The target is a DUF4326 domain-containing protein.

Target sequence: MKPDITVVNKHHKAVGEYIGRGSPLGNPIPINNEIGDTRTVVIAKYKVWLDQKIADEDPVVCNELNRLAHIVMQDKPLRLVCYCKPQACHGDVIRAVLLKALKDLK

Starting nanobody, numbered sequentially along the chain: QVQLQESGGGLVQAGGSLRLSCAASGSIEGMYALGWYRQAPGKQRELVAVIIAGSIDYADSVKGRFTISRDNAKNTVYLQMDSLRPEDTAVYYCNAKQLFRSKGGYWGQGTQVTVSS

Predicted structure:
Amino acid sequence: MKPDITVVNKHHKAVGEYIGRGSPLGNPIPINNEIGDTRTVVIAKYKVWLDQKIADEDPVVCNELNRLAHIVMQDKPLRLVCYCKPQACHGDVIRAVLLKALKDLK
Amino acid sequence: QVQLQESGGGLVQAGGSLRLSCAASGSIEGMYALGWYRQAPGKQRELVAVIIAGSIDYADSVKGRFTISRDNAKNTVYLQMDSLRPEDTAVYYCNAKQLFRSKGGYWGQGTQVTVSS
Repeated sequence: MKPDITVVNKHHKAVGEYIGRGSPLGNPIPINNEIGDTRTVVIAKYKVWLDQKIADEDPVVCNELNRLAHIVMQDKPLRLVCYCKPQACHGDVIRAVLLKALKDLK
Repeated sequence: QVQLQESGGGLVQAGGSLRLSCAASGSIEGMYALGWYRQAPGKQRELVAVIIAGSIDYADSVKGRFTISRDNAKNTVYLQMDSLRPEDTAVYYCNAKQLFRSKGGYWGQGTQVTVSS
């Protein structure tokens, strides 16, 4: 089985699972222009946040990750919908986490 | 946290049927594996039937006699047991596993099935 997970922009043809603000996997970390945060820095902080939520077995985050993984395990394409593509975003982190977990299943 | 509760066990004559139910306190839709295990006195717990990523597998000893199924709307997993034999006597346990929480999964308390000859 080859997992089919892509991050897509809501403005382009975004039929899929919303991962933006207000969703369980939405990036809670604001860009703080006062201290010079860049998109790369914010995404790195998101990865730390997400890894910690998984390690803590946070029910909100883990339940949503399990729901998304289930879609892929049914051999369905998973489209992670956000507003940031083609720029790098927290969706790339979610995609990587899901792909790693599915690979580790076997 | 998901809690699992088995029901439907009991005493039945050989050749008879029972339907076990496993009710979950939360959604089972995100579970990558749902299964039934059994443990007879003095024996190790063994897999009976499992749904993994949509595929179903059975222990050879029950193939053709037992059927596992799920109803996501009712958060329930079933085990239909037909043509029961005394060798099927055991405590039957439901198990549900998630990818991102509780790697060993969630277990029910078990339900006794006793098949008399």

All structures and effects described here are predictions from models, and none has been tested in the laboratory.

The first mutant has histidine in place of Phe100, in the binder's CDR3, and its predicted affinity is weaker than that of the starting design, which serves as the reference. The ring becomes smaller and more polar, but neither design settles into a reliable position on the target, so I cannot tie the loss to a contact.

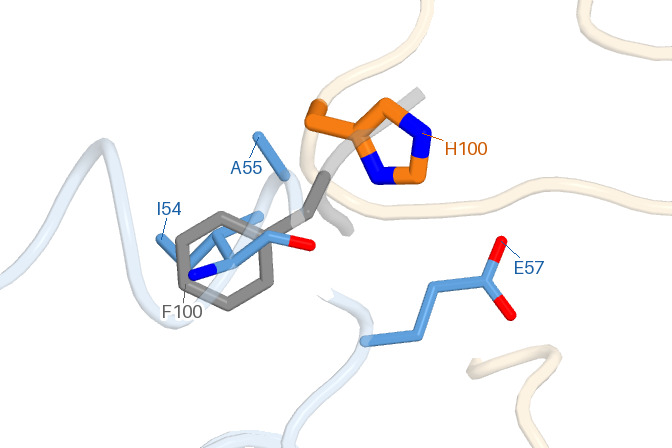
Histidine in place of Phe100 near target Ile54, Ala55 and Glu57, with the old binder overlaid on the new pose (old side chain gray, new one orange, target residues blue). In every panel, a dashed line is a polar contact in that particular model; the text follows the consensus of the predictions, so the two can differ.

With proline in place of Leu99, also in CDR3, the modelled complex is about as stable as the reference. Proline restricts the backbone and removes its amide hydrogen, yet there is no clear cost. The pose remains uncertain, and the leucine stays.

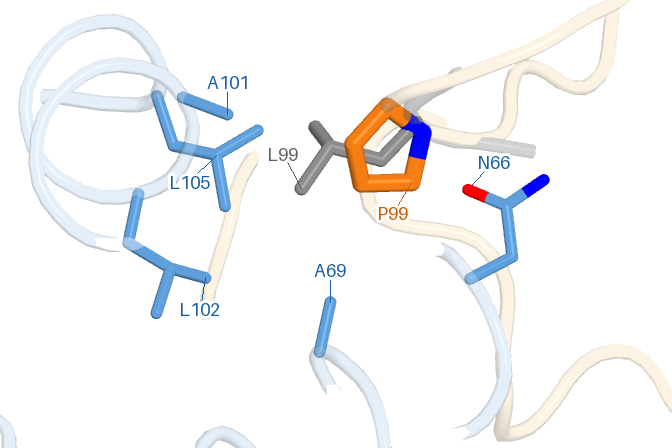
Proline in place of Leu99, with target Asn66, Ala69, Ala101, Leu102 and Leu105.

For aspartate in place of the binder's Phe100, the prediction is unfavorable. A large hydrophobic ring gives way to a short, charged side chain, which would be costly to bury, although there is no dependable pose to show whether it is buried.

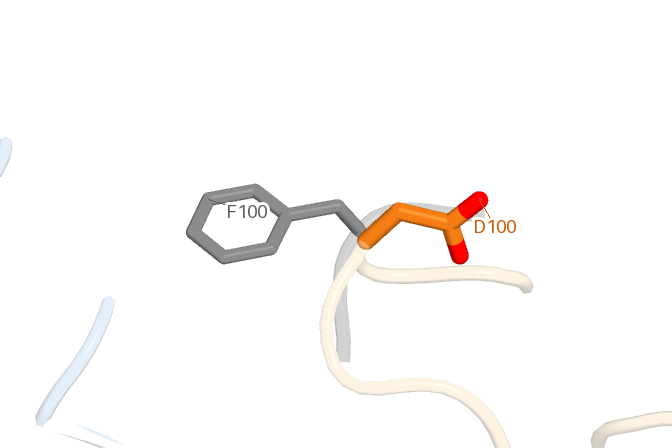
Aspartate in place of Phe100, with the old binder overlaid on the new pose and no target residue close enough to draw.

Leucine in place of Phe100 is expected to make the binder less sticky toward the target than the reference. The placement is again unresolved, but leucine is itself hydrophobic, so added polarity cannot account for every loss here.

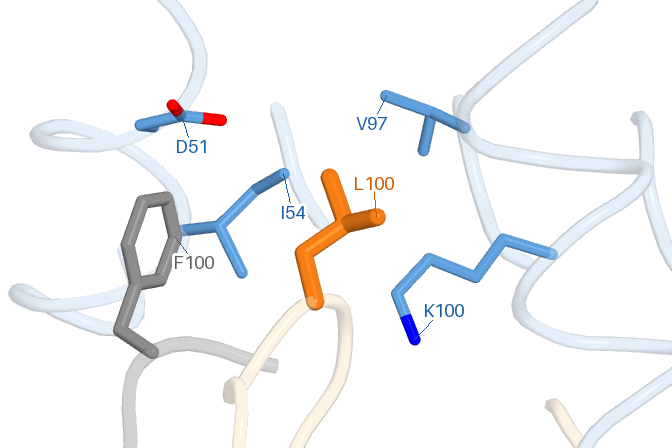
Leucine in place of Phe100 near target Asp51, Ile54, Val97 and Lys100, with the old binder overlaid on the new pose.

Predicted binding with valine in place of the binder's Phe100 is worse than that of the reference. Valine is nonpolar but reaches much less far than phenylalanine. Size may matter, though no trustworthy contacts confirm it.

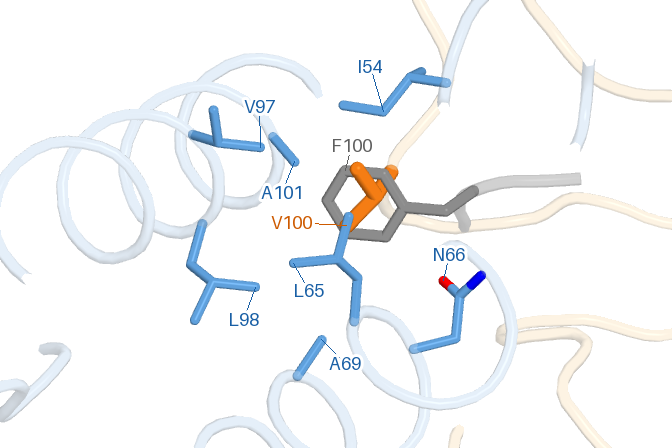
Valine in place of Phe100, with target residues including Ile54, Leu65, Val97 and Leu98.

Asparagine in place of Arg101, the next CDR3 residue, leaves predicted affinity roughly as it is. In this poorly placed binder, the long, positive side chain offers no evident advantage over a short amide. The reference keeps its arginine.

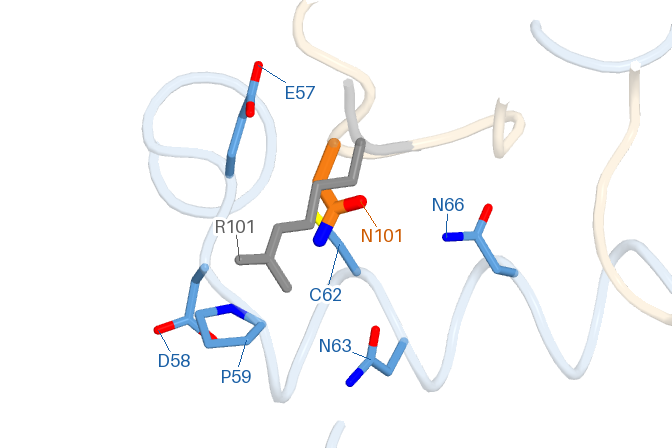
Asparagine in place of Arg101, with target residues including Glu57, Pro59, Cys62 and Asn63.

Following substitution of serine for Gln98 in CDR3, the computed complex is about equally stable. Shortening this polar side chain does nothing to settle the pose, and the substitution is not kept.

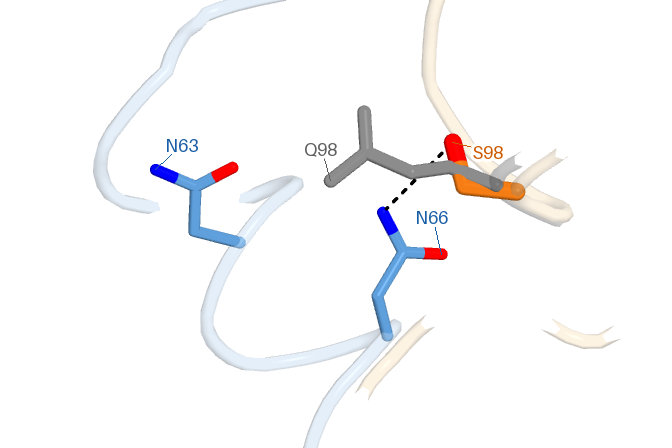
Serine in place of Gln98, with target Asn63 and Asn66.

The modelled effect of alanine in place of the binder's Phe100 is unfavorable. This amounts to deleting the ring, so the ring probably contributes something, even though its partners cannot be read from such uncertain structures.

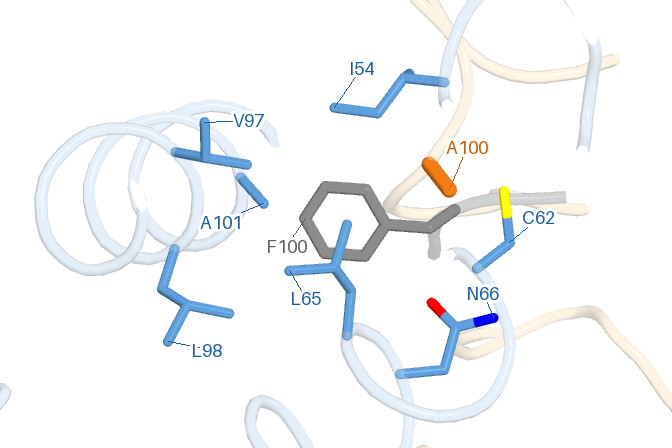
Alanine in place of Phe100, with target residues including Ile54, Cys62, Leu65 and Val97.

Isoleucine in place of Phe100 also leaves the binder with a weaker predicted hold on the target, and without a defined pose. As with leucine and valine, a branched aliphatic group seems a poor stand-in for a large, flat ring. Phenylalanine stays.

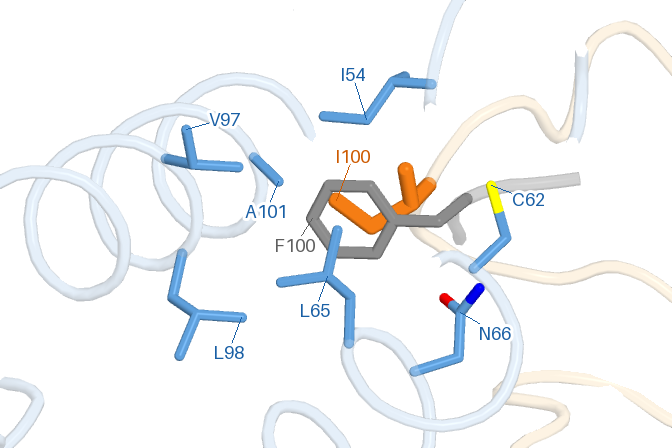
Isoleucine in place of Phe100, with target residues including Ile54, Leu65, Leu98 and Ala101.

With leucine in place of Ser102 in CDR3, computed binding is on a par with the reference. The extra hydrophobic bulk brings neither a clear benefit nor a credible placement, so serine is retained.

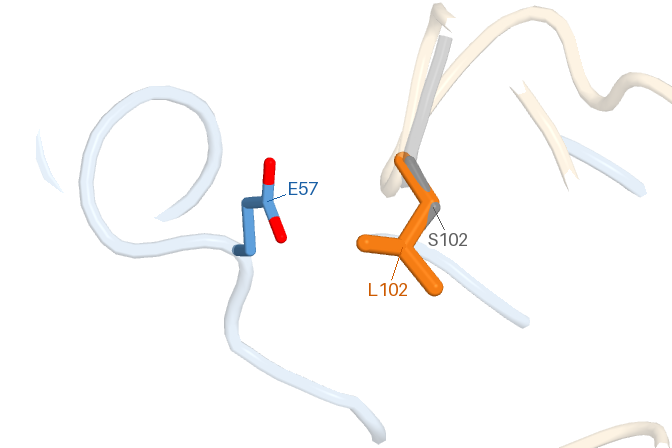
Leucine in place of Ser102, with target Glu57.

Alanine in place of the binder's Gln98 makes little difference to predicted affinity. Together with the serine mutant, this suggests that the glutamine side chain does little while the pose is unsettled. The starting design remains the reference.

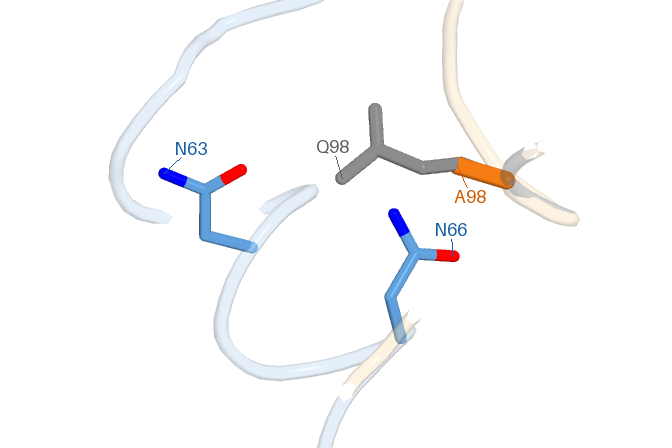
Alanine in place of Gln98, with target Asn63 and Asn66.

With serine in place of Tyr32, in CDR1, the complex is predicted to be more stable. The binder now takes up a well-defined position, with Ser32 against the target's Met73 and Leu105. Tyrosine may have been too bulky to let this face approach, though there is no reliable earlier pose to show a clash. This mutant becomes the reference.

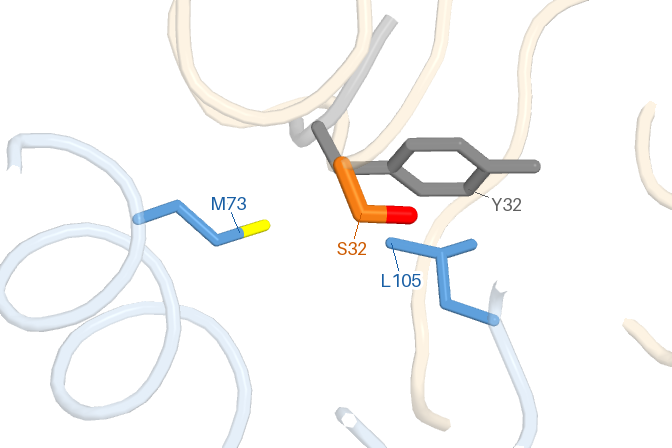
Serine in place of Tyr32, with target Met73 and Leu105.

Leucine in place of Phe100, now in the Ser32 background, is judged unfavorable for predicted binding. In the reference, the binder's Phe100 nestles among the target's Ile54, Cys62, Leu65, Asn66, Val97, Leu98 and Ala101, and its backbone hydrogen-bonds to Asn66. With leucine, the pose becomes uncertain again. I infer that the ring anchors the binder by filling this largely hydrophobic pocket between helices, which would also fit the earlier losses with smaller or more polar residues. The reference is unchanged.

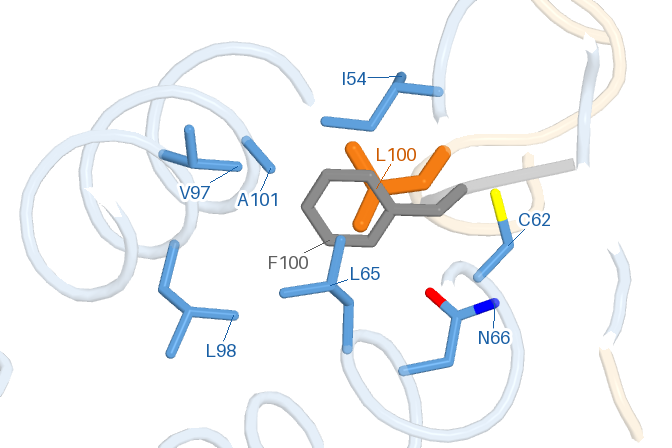
Leucine in place of Phe100 in the Ser32 background, with target Ile54, Cys62, Leu65, Asn66, Val97, Leu98 and Ala101.

Tyrosine in place of Gly30, in CDR1, makes the binder far stickier toward the target in the prediction. Glycine only grazes the target's His70, whereas tyrosine lies against Asn66, Arg67 and His70 along a helix. An aromatic ring with a hydroxyl suits such a surface, since it can rest on flat polar groups while tolerating some water. The binder's Ser32 loses touch with target Leu105, and its Arg101 loses a hydrogen bond to target Asn63, but the new packing apparently more than compensates. The reference now carries Tyr30 and Ser32.

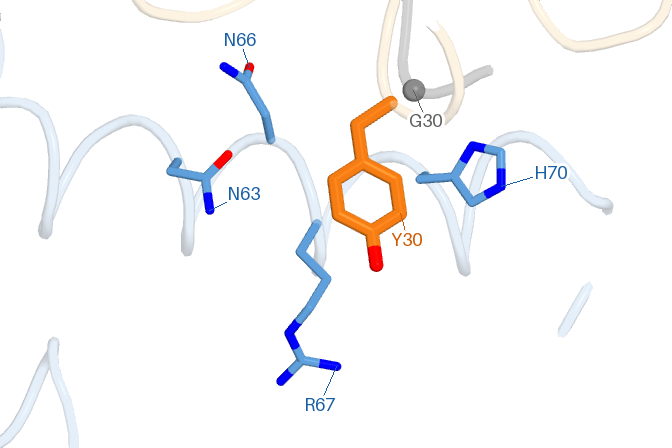
Tyrosine in place of Gly30, with target Asn63, Asn66, Arg67 and His70.

Modelled binding with proline in place of the binder's Ser102 is worse than that of the reference. Serine makes a backbone hydrogen bond to the target's Glu57, which proline hardly reaches. Elsewhere, binder Glu29, Ser32 and Gln98 pick up packing against target His70, Leu105 and Asn66, respectively, while Tyr30 loses its contact with Asn66. Since leucine was tolerated here, albeit in the starting design, the likely problem is proline's rigid backbone and missing amide hydrogen. Serine stays.

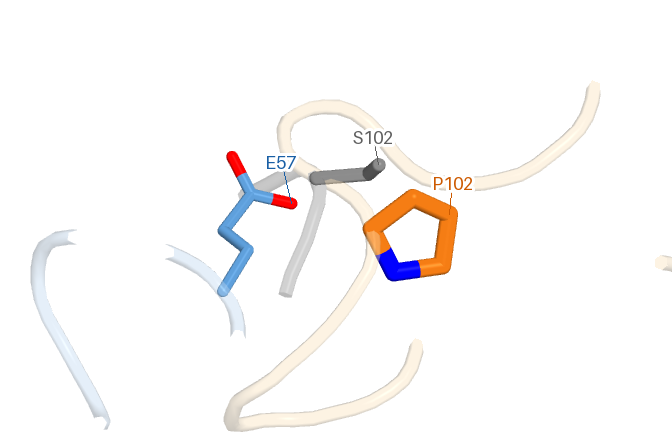
Proline in place of Ser102, with target Glu57.

Lysine in place of Gly54, in CDR2, improves predicted affinity. Glycine has no consistent partner, but lysine runs alongside the target's Gln74 and forms a salt bridge with Asp75, in the loop just beyond the helix. Its length and positive charge probably both help in reaching that acid. The binder's Ile52 also gains contact with target Lys106, while its Leu99 parts from target Leu105. Lys54 joins the reference.

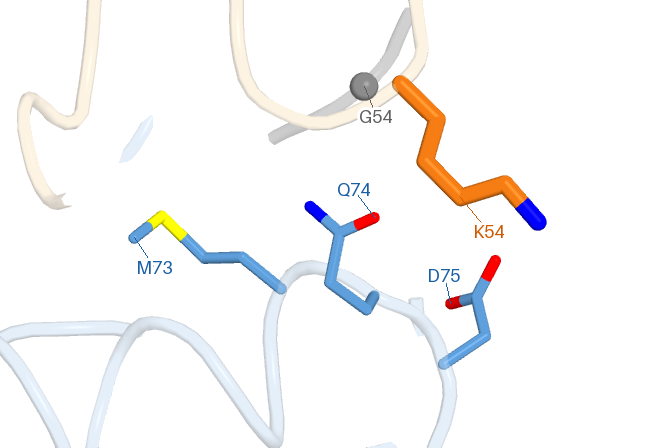
Lysine in place of Gly54, with target Met73, Gln74 and Asp75.

Following substitution of valine for Ala53 in CDR2, the computed complex is less stable than the reference. Alanine rests on the target's Met73, and valine touches His70 and Gln74 as well. The binder's Gln98 and Leu99 gain contacts with target Asn66 and Leu105, respectively, but its Ile52 comes away from target Leu105 and Lys106. The branched side chain may be shifting CDR2 out of a snug fit, so that touching more of the target brings no benefit. Alanine is retained.

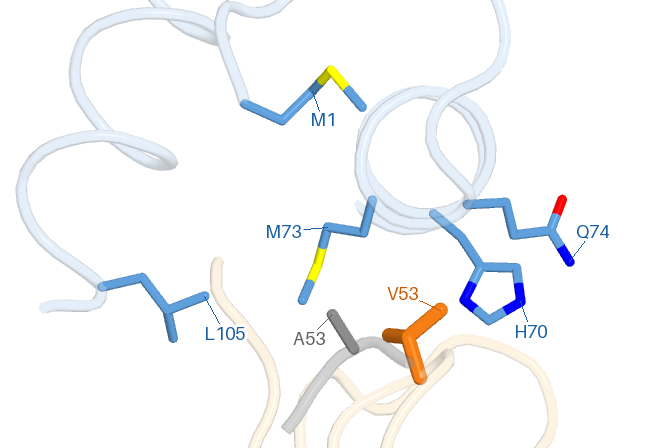
Valine in place of Ala53, with target residues including His70, Met73, Gln74 and Leu105.

The best design overall has tyrosine in place of Gly30, serine in place of Tyr32 and lysine in place of Gly54. It is predicted to bind far better than the starting nanobody, with a confidently modelled interface.

Its sequence is: QVQLQESGGGLVQAGGSLRLSCAASGSIEYMSALGWYRQAPGKQRELVAVIIAKSIDYADSVKGRFTISRDNAKNTVYLQMDSLRPEDTAVYYCNAKQLFRSKGGYWGQGTQVTVSS

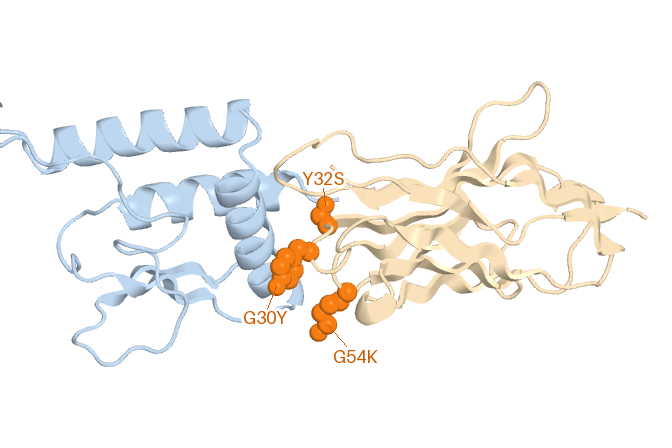
The whole final complex, with the target pale blue, the binder pale orange and the substituted side chains at 30, 32 and 54 as orange spheres.

For this target, the predictions favor two aromatic anchors on the binder: phenylalanine at 100, filling the hydrophobic pocket around target Ile54, Leu65, Val97 and Leu98, and tyrosine at 30, lying against target Asn66, Arg67 and His70. They favor small side chains facing the target's Met73, namely serine at 32 and alanine at 53, and a long, positive one at 54 to meet the target's Asp75. The binder's Ile52 adds packing against target Leu105 and Lys106.

Backbone hydrogen bonds complete the modelled interface, from binder Glu29 to target His70, from binder Leu99 and Phe100 to target Asn66, and from binder Ser102 to target Glu57. The binder's Leu99 also rests on target Ala101 and Leu102, and its Arg101 on target Glu57, Pro59 and Cys62. Binder positions 98, 99, 101 and 102 each tolerate a substitution, but only the uncertainly placed starting design supports that freedom. The predictions argue against smaller or more polar residues at binder position 100, added bulk at 32 or 53, and proline at 102.